# Sequence changes in a minibinder against a YbhB/YbcL family protein

The target was a YbhB/YbcL family Raf kinase inhibitor-like protein.

Target sequence: MVEMKIESNSFIANAFMPAKFSCEGQEVNPELMISDIPKEAKFLALIMDDPDAPNETFIHWIVWNIKTEGSKKTIPENSVPGTQGKNSAGKTGYIGPCPPTGTHRYYFKVFALKEKLLLRDGTARKELEEALQGKTIAKAQLMGKYTRR

Starting binder sequence: MTKEDKEEAARLAEKLGDVTATDEDFEKLKELLKKALAKKAYNAAAQLLELGFYYFEQAKKNGKKGVKKEDIEELEKYEKEYPDKFKDYYEKQ

Folding the sequences together gives this model.
């Protein structure tokens, strides 16, 4: 049995993200390719976070109700693939890596679901995580590092 | 370039950022870097090079012995030899 996967053509998993996706560049989301999605899953949710932030995990991107296309889904670079929630900067959408010091790890976590989530635009991480409980049928993650250059 | 190379690179990238990395892991990184350069996969090569410098930074912070100056100098030579090809990887607004 093959597990669901998430990867990017823009960076090697666990390696460094190009500056393009960070506060030092265009600050747009990278291309993400999700594969081996369970056939029952009709939607994906995505949380991008930085657990290395100085006070608490910083939320960079929250999206839900991303429609699958069979067993695969490609999220294009610089796109809005579903309904976006509030990041830790208080804004809706993607905010790029911008570690104040050192190297931080950035996790793109994807969750597969059978049904749409009934959440309003601008929902924050806690509400999304509560809605995912008991509904997630597969998950995967991709990590990229970033250091200000 | 190959799926196997990408999986090996991802495994090394995870380990080299951790205190458990060994000299053998670094040698495997250098082999992948040379392979990426030979195949003109310059975005991959730039990422592998940045991992190499990151490894030495972490090793120094952790007081790890056996970090060789000639290994650092080898990475610096690759960086200097291909600066234009690495530009797209480091490009900023």
């Amino acid at each position: 049995m093959v597990e669901m996967k998430i990867e990017s053509n823009s960076f090697i998993a666990n390696a460094f993200m190009p500056a393009k996706f960070s506060c030092e560049g265009q600050e747009v989301n990278p291309e993400l390719m999700i594969s081996d999605i369970p056939k029952e899953a009709k939607f994906l949710a995505l949380i991008m976070d930085d657990p290395d932030a100085p006070n608490e995990t910083f939320i960079h991107w929250i999206v839900w109700n991303i429609k699958t296309e069979g067993s695969k889904k490609t999220i294009p670079e610089n796109s809005v693939p579903g309904t976006q929630g509030k990041n830790s900067a208080g804004k809706t959408g993607y905010i790029g890596p911008c570690p104040p010091t050192g190297t931080h790890r950035y996790y793109f976590k994807v969750f597969a679901l059978k049904e749409k989530l009934l959440l309003r635009d601008g929902t924050a991480r806690k509400e999304l995580e509560e809605a995912l409980q008991g509904k997630t049928i597969a998950k995967a993650q991709l990590m990229g590092k970033y250091t200000r250059r | 370039m190959t799926k196997e190379d990408k999986e090996e690179a991802a495994r090394l990238a995870e380990k080299l950022g951790d205190v458990t990395a060994t000299d053998e892991d670094f040698e495997k990184l250098k082999e992948l870097l040379k392979k990426a350069l030979a195949k003109k996969a310059y975005n991959a090569a730039a990422q592998l090079l940045e991992l190499g410098f990151y490894y030495f930074e972490q090793a120094k912070k952790n007081g790890k012995k056996g970090v060789k100056k000639e290994d650092i100098e080898e990475l610096e030579k690759y960086e200097k030899e291909y600066p234009d090809k690495f530009k797209d990887y480091y490009e900023k607004q």

All structures and outcomes described here were computed predictions, with no binding measurements behind them.

## 1. A13I and E50D

In the starting binder, Ala13 on helix 1 lay against target Asn14 and Ala15 and made a backbone hydrogen bond to target Lys145. Glu50, on helix 3, touched target Phe16 and formed a salt bridge with target Arg149. The variant ranked far lower and was dropped. It could not be placed reliably on the target. Branched isoleucine may have crowded helix 1, or the shorter aspartate may have fallen short of the arginine.

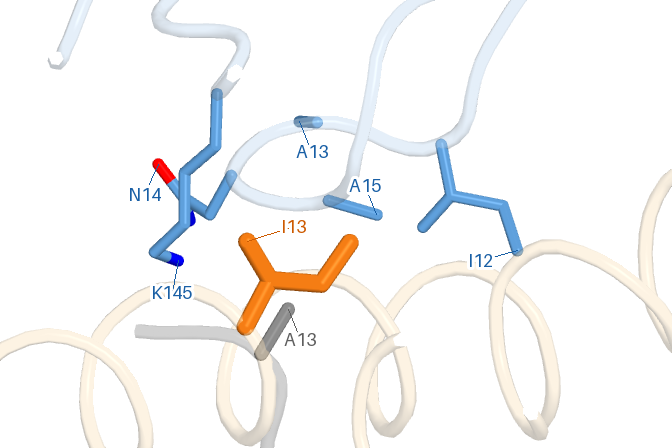
A13I overlaid on the earlier pose near target Ile12, Ala13, Asn14, Ala15 and Lys145, with the old side chain gray, the new one orange and target residues blue. In every panel, a dashed line is a polar contact in that particular model; only those that persist from model to model count as bonds in the text.

## 2. L49I and Y89F

Binder Leu49 had no persistent target contact. Tyr89, on helix 5, touched target Pro18 and hydrogen-bonded to the target's Arg149 and Phe16 backbone. This variant ranked higher and became the working design. Phe89 nestled against target Phe16, Met17 and Pro18, and its backbone bonded to that of target Ala19. Binder Asn43 gained a hydrogen bond to the target Ser10 backbone, while binder Leu48 left target Ile12. Ile49 remained off the interface, so the likelier explanation was that a ring without a hydroxyl better suited this nonpolar patch.

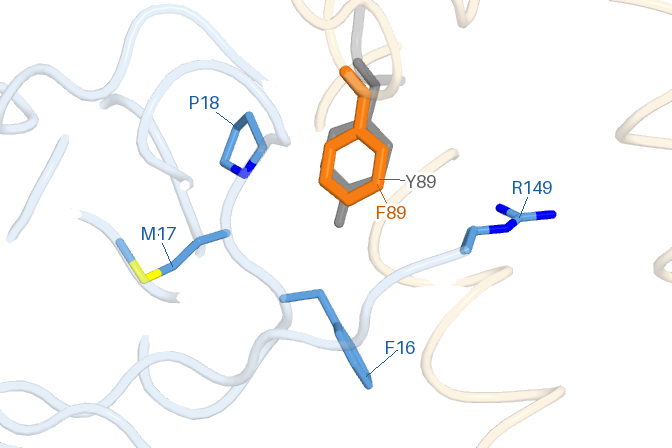
Y89F beside target Phe16, Met17, Pro18 and Arg149.

## 3. E79Y and F89I

In the working design, Glu79 formed a salt bridge with target Arg149, and Phe89 lay along target Phe16 through Ala19. Replacing both gave a lower rank. Neither new residue kept a stable target contact, and binder Asn43, Lys92 and Gln93 also lost interactions. Isoleucine probably lacked the ring's reach, although the missing salt bridge could have contributed.

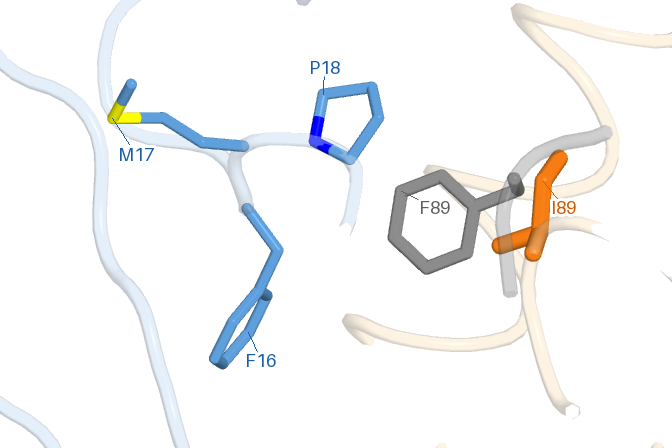
F89I with target Phe16, Met17 and Pro18.

## 4. F89Y and Q93R

These changes returned the hydroxyl to the ring on target Phe16, Met17 and Pro18, and replaced binder Gln93, whose backbone bonded to target Gln26. The result ranked below the working design. Tyr89 kept target Pro18 and hydrogen-bonded to the Phe16 backbone, but lost the other packing and the Ala19 bond. Arg93 engaged target Glu24 and Gly25 and formed a salt bridge with Glu27. These terminal contacts apparently did not offset a poorer fit of the ring.

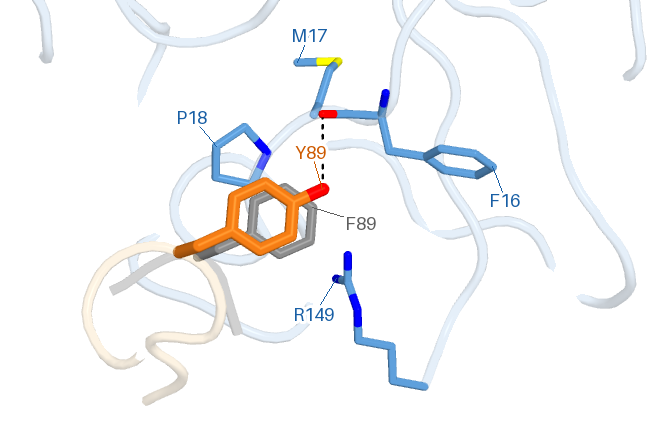
F89Y near target Phe16, Met17, Pro18 and Arg149.

## 5. L51V and E91G

Binder Leu51, on helix 3, rested on target Ala15 and Phe16, while loop residue Glu91 only grazed target Ala19 and Lys20. The variant ranked higher, and both changes were carried forward. Val51 kept the same partners, and Gly91 still brushed target Ala19. Binder Ala13 lost its bond to target Lys145, and binder Lys92 parted from target Glu24. The contacts did not explain the gain; a snugger fit of valine or a more flexible loop was possible.

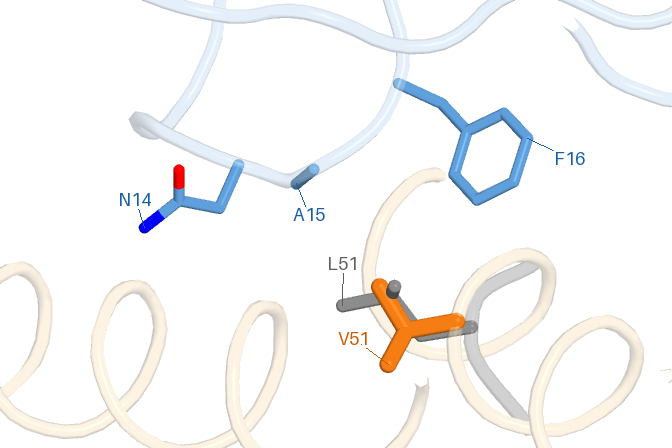
L51V against target Asn14, Ala15 and Phe16.

## 6. E31K and K77E

Two charges were reversed, at binder Glu31 on helix 2 and Lys77 on helix 4, neither in regular contact with the target. The rank was essentially unchanged, and the working design was retained. Binder Glu50 added packing against target Arg149, but both new side chains stayed off the interface, which probably explained their small effect.

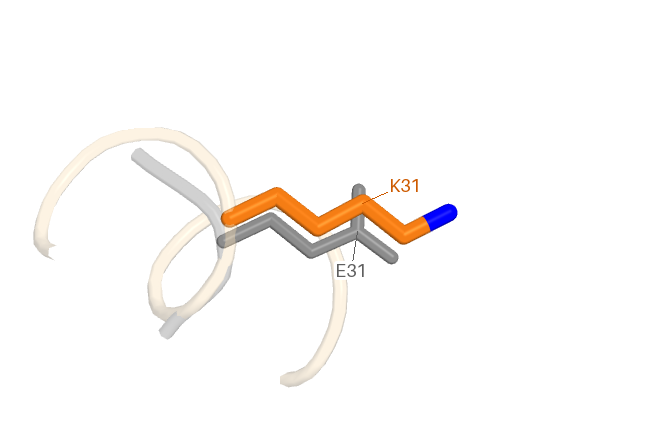
E31K, with no target residue near enough to be drawn.

## 7. A10I, E14I, E79S and F89M

Binder Ala10 touched target Ala13 and bonded through its backbone to target Asn14, which binder Glu14 also contacted. Glu79 by now had no lasting target partner, and Phe89 covered the patch around target Pro18. Together the changes ranked far lower, and no dependable binding arrangement emerged. Added bulk at position 10 and loss of the aromatic ring were both plausible causes.

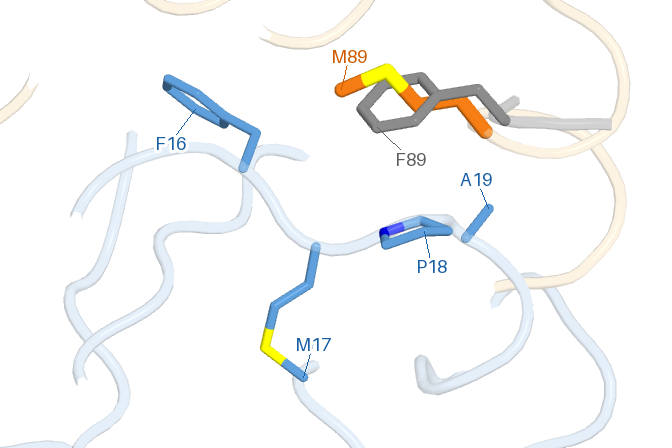
F89M superimposed on the earlier pose, with target Phe16, Met17, Pro18 and Ala19.

## 8. Q47L, E50M, F53S and F89N

Binder Gln47 contacted target Phe11, Ile12 and Ala15 and hydrogen-bonded to the Ile12 backbone. Binder Glu50 and Phe89 both met target Phe16, and Glu50 paired with target Arg149, which binder Phe53 only skimmed. The variant ranked far below the working design. Its position on the target was uncertain. Removing a hydrogen-bonding amide, a charge and aromatic packing at once probably stripped away too much of the interface.

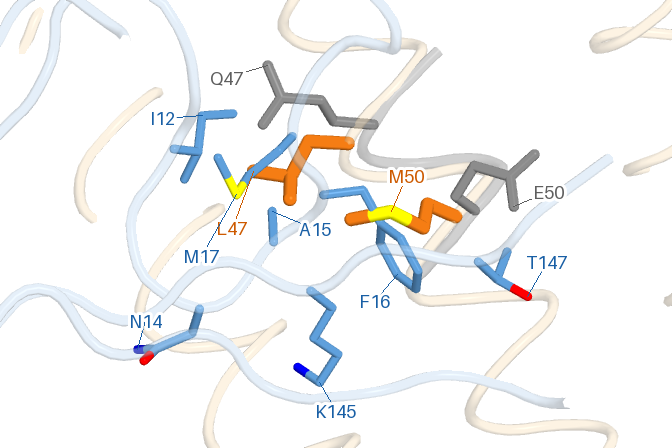
E50M and Q47L overlaid on the earlier pose, with target Ile12, Asn14, Ala15, Phe16, Met17, Lys145 and Thr147.

## 9. E50Q and F89Y

This pair neutralized binder Glu50, the partner of target Arg149, and added a hydroxyl to the ring on target Phe16, Met17 and Pro18. It ranked lower. Gln50 still touched target Phe16 but made no salt bridge. Tyr89 retained only target Pro18 and the Ala19 backbone bond. Either loss could have mattered, and the narrower packing of tyrosine echoed variant 4.

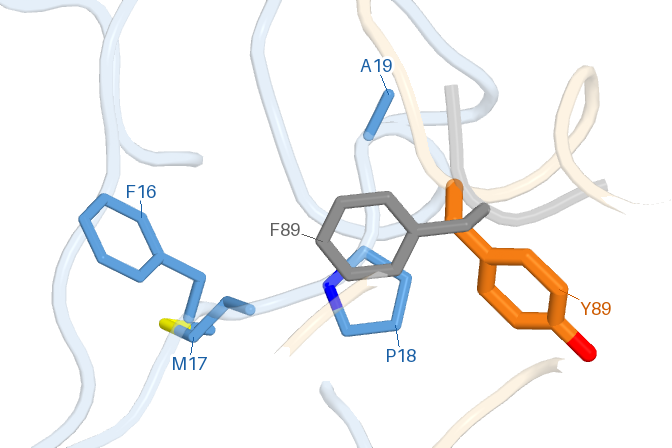
F89Y alongside target Phe16, Met17, Pro18 and Ala19.

## 10. F53Y and Y90R

Both original binder residues faced target Arg149, Phe53 making marginal contact and Tyr90 lying against it. A far lower rank followed. Tyr53 remained peripheral, whereas Arg90 put a positive charge close to the target arginine. Repulsion in place of packing was the most likely cause.

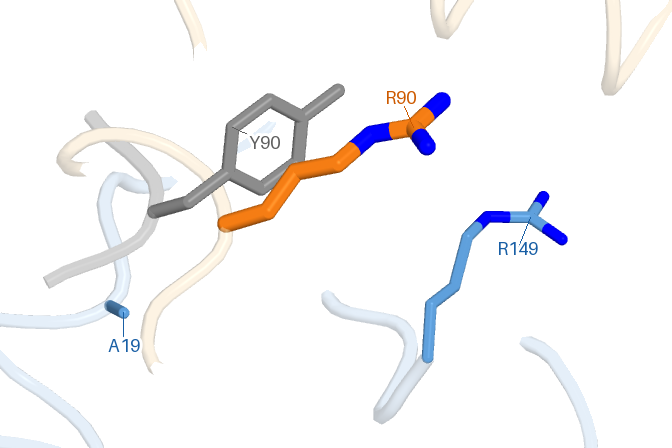
Y90R with target Ala19 and Arg149.

## 11. E50Q and F89P

The changes again fell on binder Glu50, paired with target Arg149, and Phe89, spanning target Phe16 through Ala19. This combination ranked far lower. Gln50 lacked the salt bridge, Pro89 merely brushed target Lys20, and binder Gln47 lost target Ala15. Because variant 9 differed only at position 89, the larger drop pointed to proline, which has neither an aromatic ring nor a backbone NH and can distort a helix.

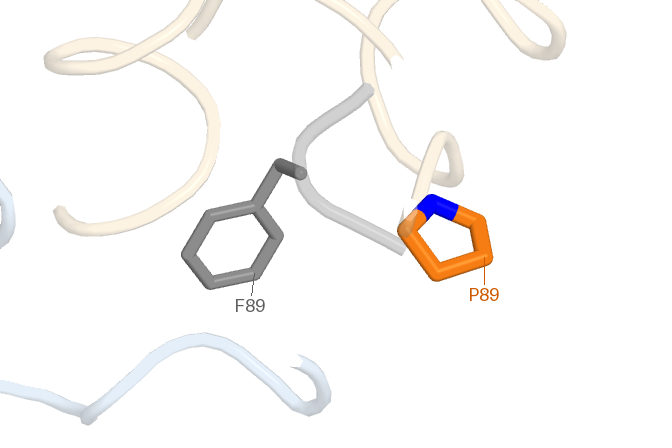
F89P, with the old binder overlaid on the new pose and no target residue close enough to show.

## 12. A13V and Y90L

Binder Ala13 sat against target Asn14 and Ala15, and binder Tyr90 against target Arg149. The variant ranked far lower, with no trustworthy model of the complex. As in variant 1, a branched side chain may not have fitted the space occupied by alanine, although this pair alone could not exclude an effect of Leu90.

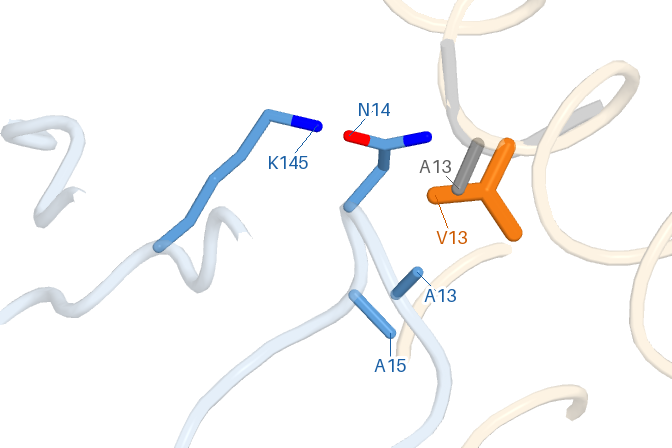
Binder change A13V near target Ala13, Asn14, Ala15 and Lys145.

## 13. A9D and A13V

On helix 1, binder Ala9 touched target Ile12, and binder Ala13 touched target Asn14 and Ala15. With both replaced, the design ranked far lower and had no well-defined placement. Valine again may have obstructed the helix's close approach, while aspartate would have set a charge against a hydrophobic side chain.

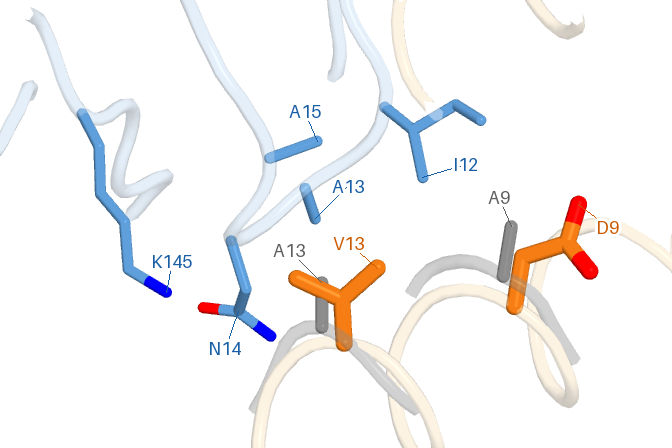
Binder changes A13V and A9D beside target Ile12, Ala13, Asn14, Ala15 and Lys145.

## 14. A10L and A44W

Binder Ala10 contacted target Ala13 and Asn14, while Ala44 on helix 3 lightly touched target Ile12. Enlarging both put the variant far lower in rank. Its contacts could not be assigned with confidence. Crowding was a reasonable inference, consistent with isoleucine at position 10 in variant 7, but the bulky tryptophan could equally have been responsible.

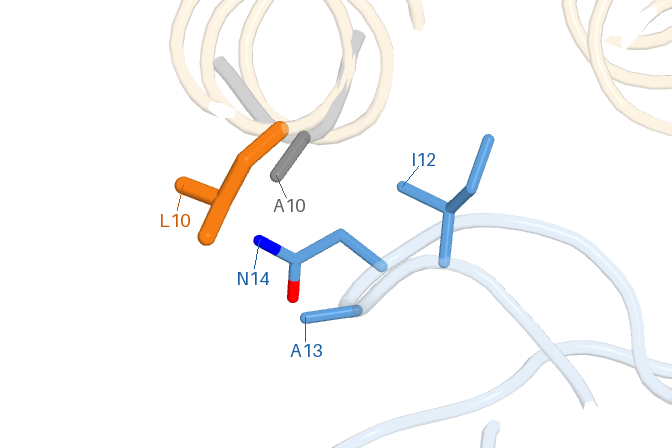
A10L next to target Ile12, Ala13 and Asn14.

## 15. A44E, E50Y, E81K and Y90L

Binder Ala44 grazed target Ile12, Glu50 engaged target Phe16 and Arg149, Glu81 had no consistent target contact, and Tyr90 leaned on target Arg149. The variant ranked higher and became the working design, with all four changes kept.

Tyr50 spread across target Phe16, Thr147 and Arg149. Glu44 packed against target Ile12, Leu90 maintained contact with target Arg149, and Lys81 stayed off the interface. Hydrogen bonds formed from binder Glu57 to target Thr103, and from the binder Ala13 and Phe89 backbones to target Lys145 and Arg149, respectively. Binder Gln47 lost target Ala15, and Phe89 lost target Met17. Broad aromatic packing may have more than replaced the salt bridge, though no change was isolated. The tolerance of Leu90 here also cast suspicion on valine in variant 12.

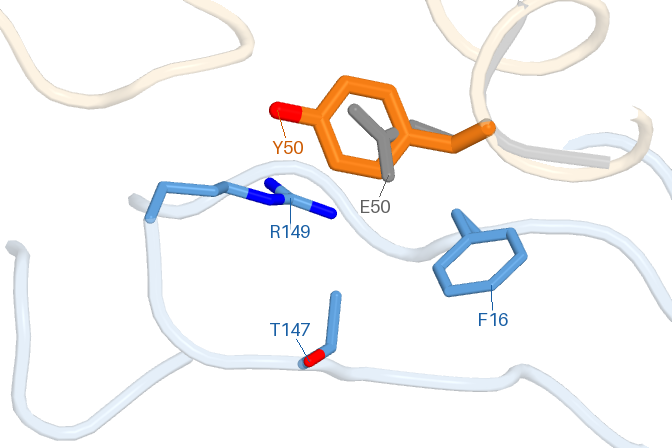
E50Y with target Phe16, Thr147 and Arg149.

## 16. Y50I and F89Y

Both binder rings contacted target Phe16 and Arg149, with Tyr50 also reaching target Thr147 and Phe89 reaching target Pro18 and Ala19. The variant fell far below the working design in rank. Ile50 kept only target Phe16, and Tyr89 only target Pro18. Binder Glu57 and Leu90 lost their partners as well, suggesting that one or both original rings had supported the surrounding interface.

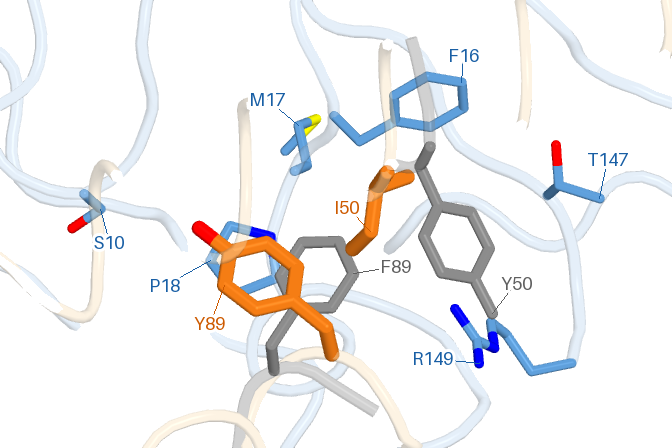
F89Y and Y50I among target Ser10, Phe16, Met17, Pro18, Thr147 and Arg149.

## 17. A13N and E44T

Binder Ala13 contacted target Asn14, Ala15 and Lys145, and binder Glu44 rested on target Ile12. This variant ranked far lower and yielded no reliable complex. Polar asparagine thus fared like isoleucine and valine at position 13, suggesting a size limit, although each had been accompanied by another change.

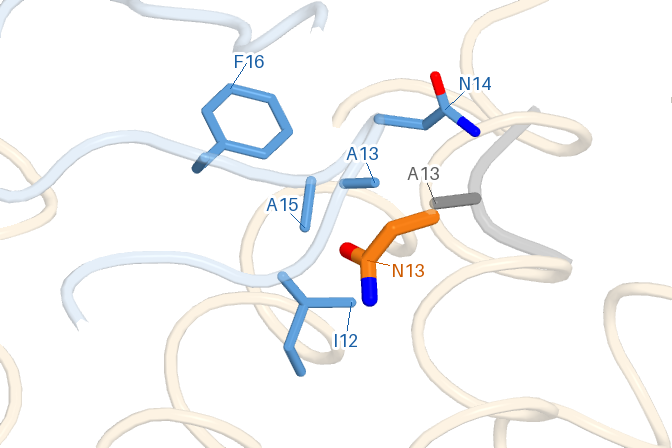
Binder change A13N overlaid on the earlier pose, with target Ile12, Ala13, Asn14, Ala15 and Phe16.

## The final design and the target's preferences

Variant 15 was the best overall and ranked far higher than the start. It carried A44E, L49I, E50Y, L51V, E81K, Y89F, Y90L and E91G, and its interface was predicted with confidence.

Final binder sequence: MTKEDKEEAARLAEKLGDVTATDEDFEKLKELLKKALAKKAYNEAAQLIYVGFYYFEQAKKNGKKGVKKEDIEELEKYEKKYPDKFKDFLGKQ

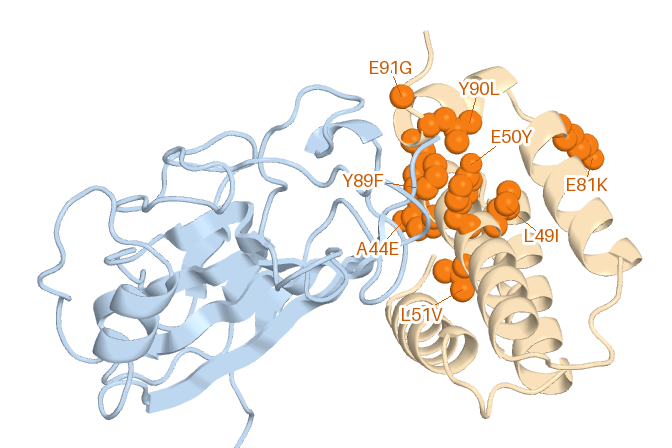
The final complex, with the target pale blue, the binder pale orange and side chains that differ from the start shown as orange spheres.

The predictions favored a binder that followed target Ser10 through Ala19 and covered the adjacent Arg149. On helix 1, this meant alanines at positions 9, 10 and 13, close against target Ile12 through Ala15. On helix 3, the amides of Asn43 and Gln47 hydrogen-bonded to the target backbone, and Glu57 bonded to target Thr103.

Around target Phe16, the favored side chains were aromatic or compact and nonpolar: binder Tyr50, Val51, Tyr54 and Phe89. Target Arg149 did not require a salt bridge when binder Tyr50, Phe89 and Leu90 packed against it. The predictions argued against enlarging the helix 1 alanines, placing a positive charge at position 90, giving position 50 a side chain that lost contact with target Arg149, or replacing Phe89, even with tyrosine.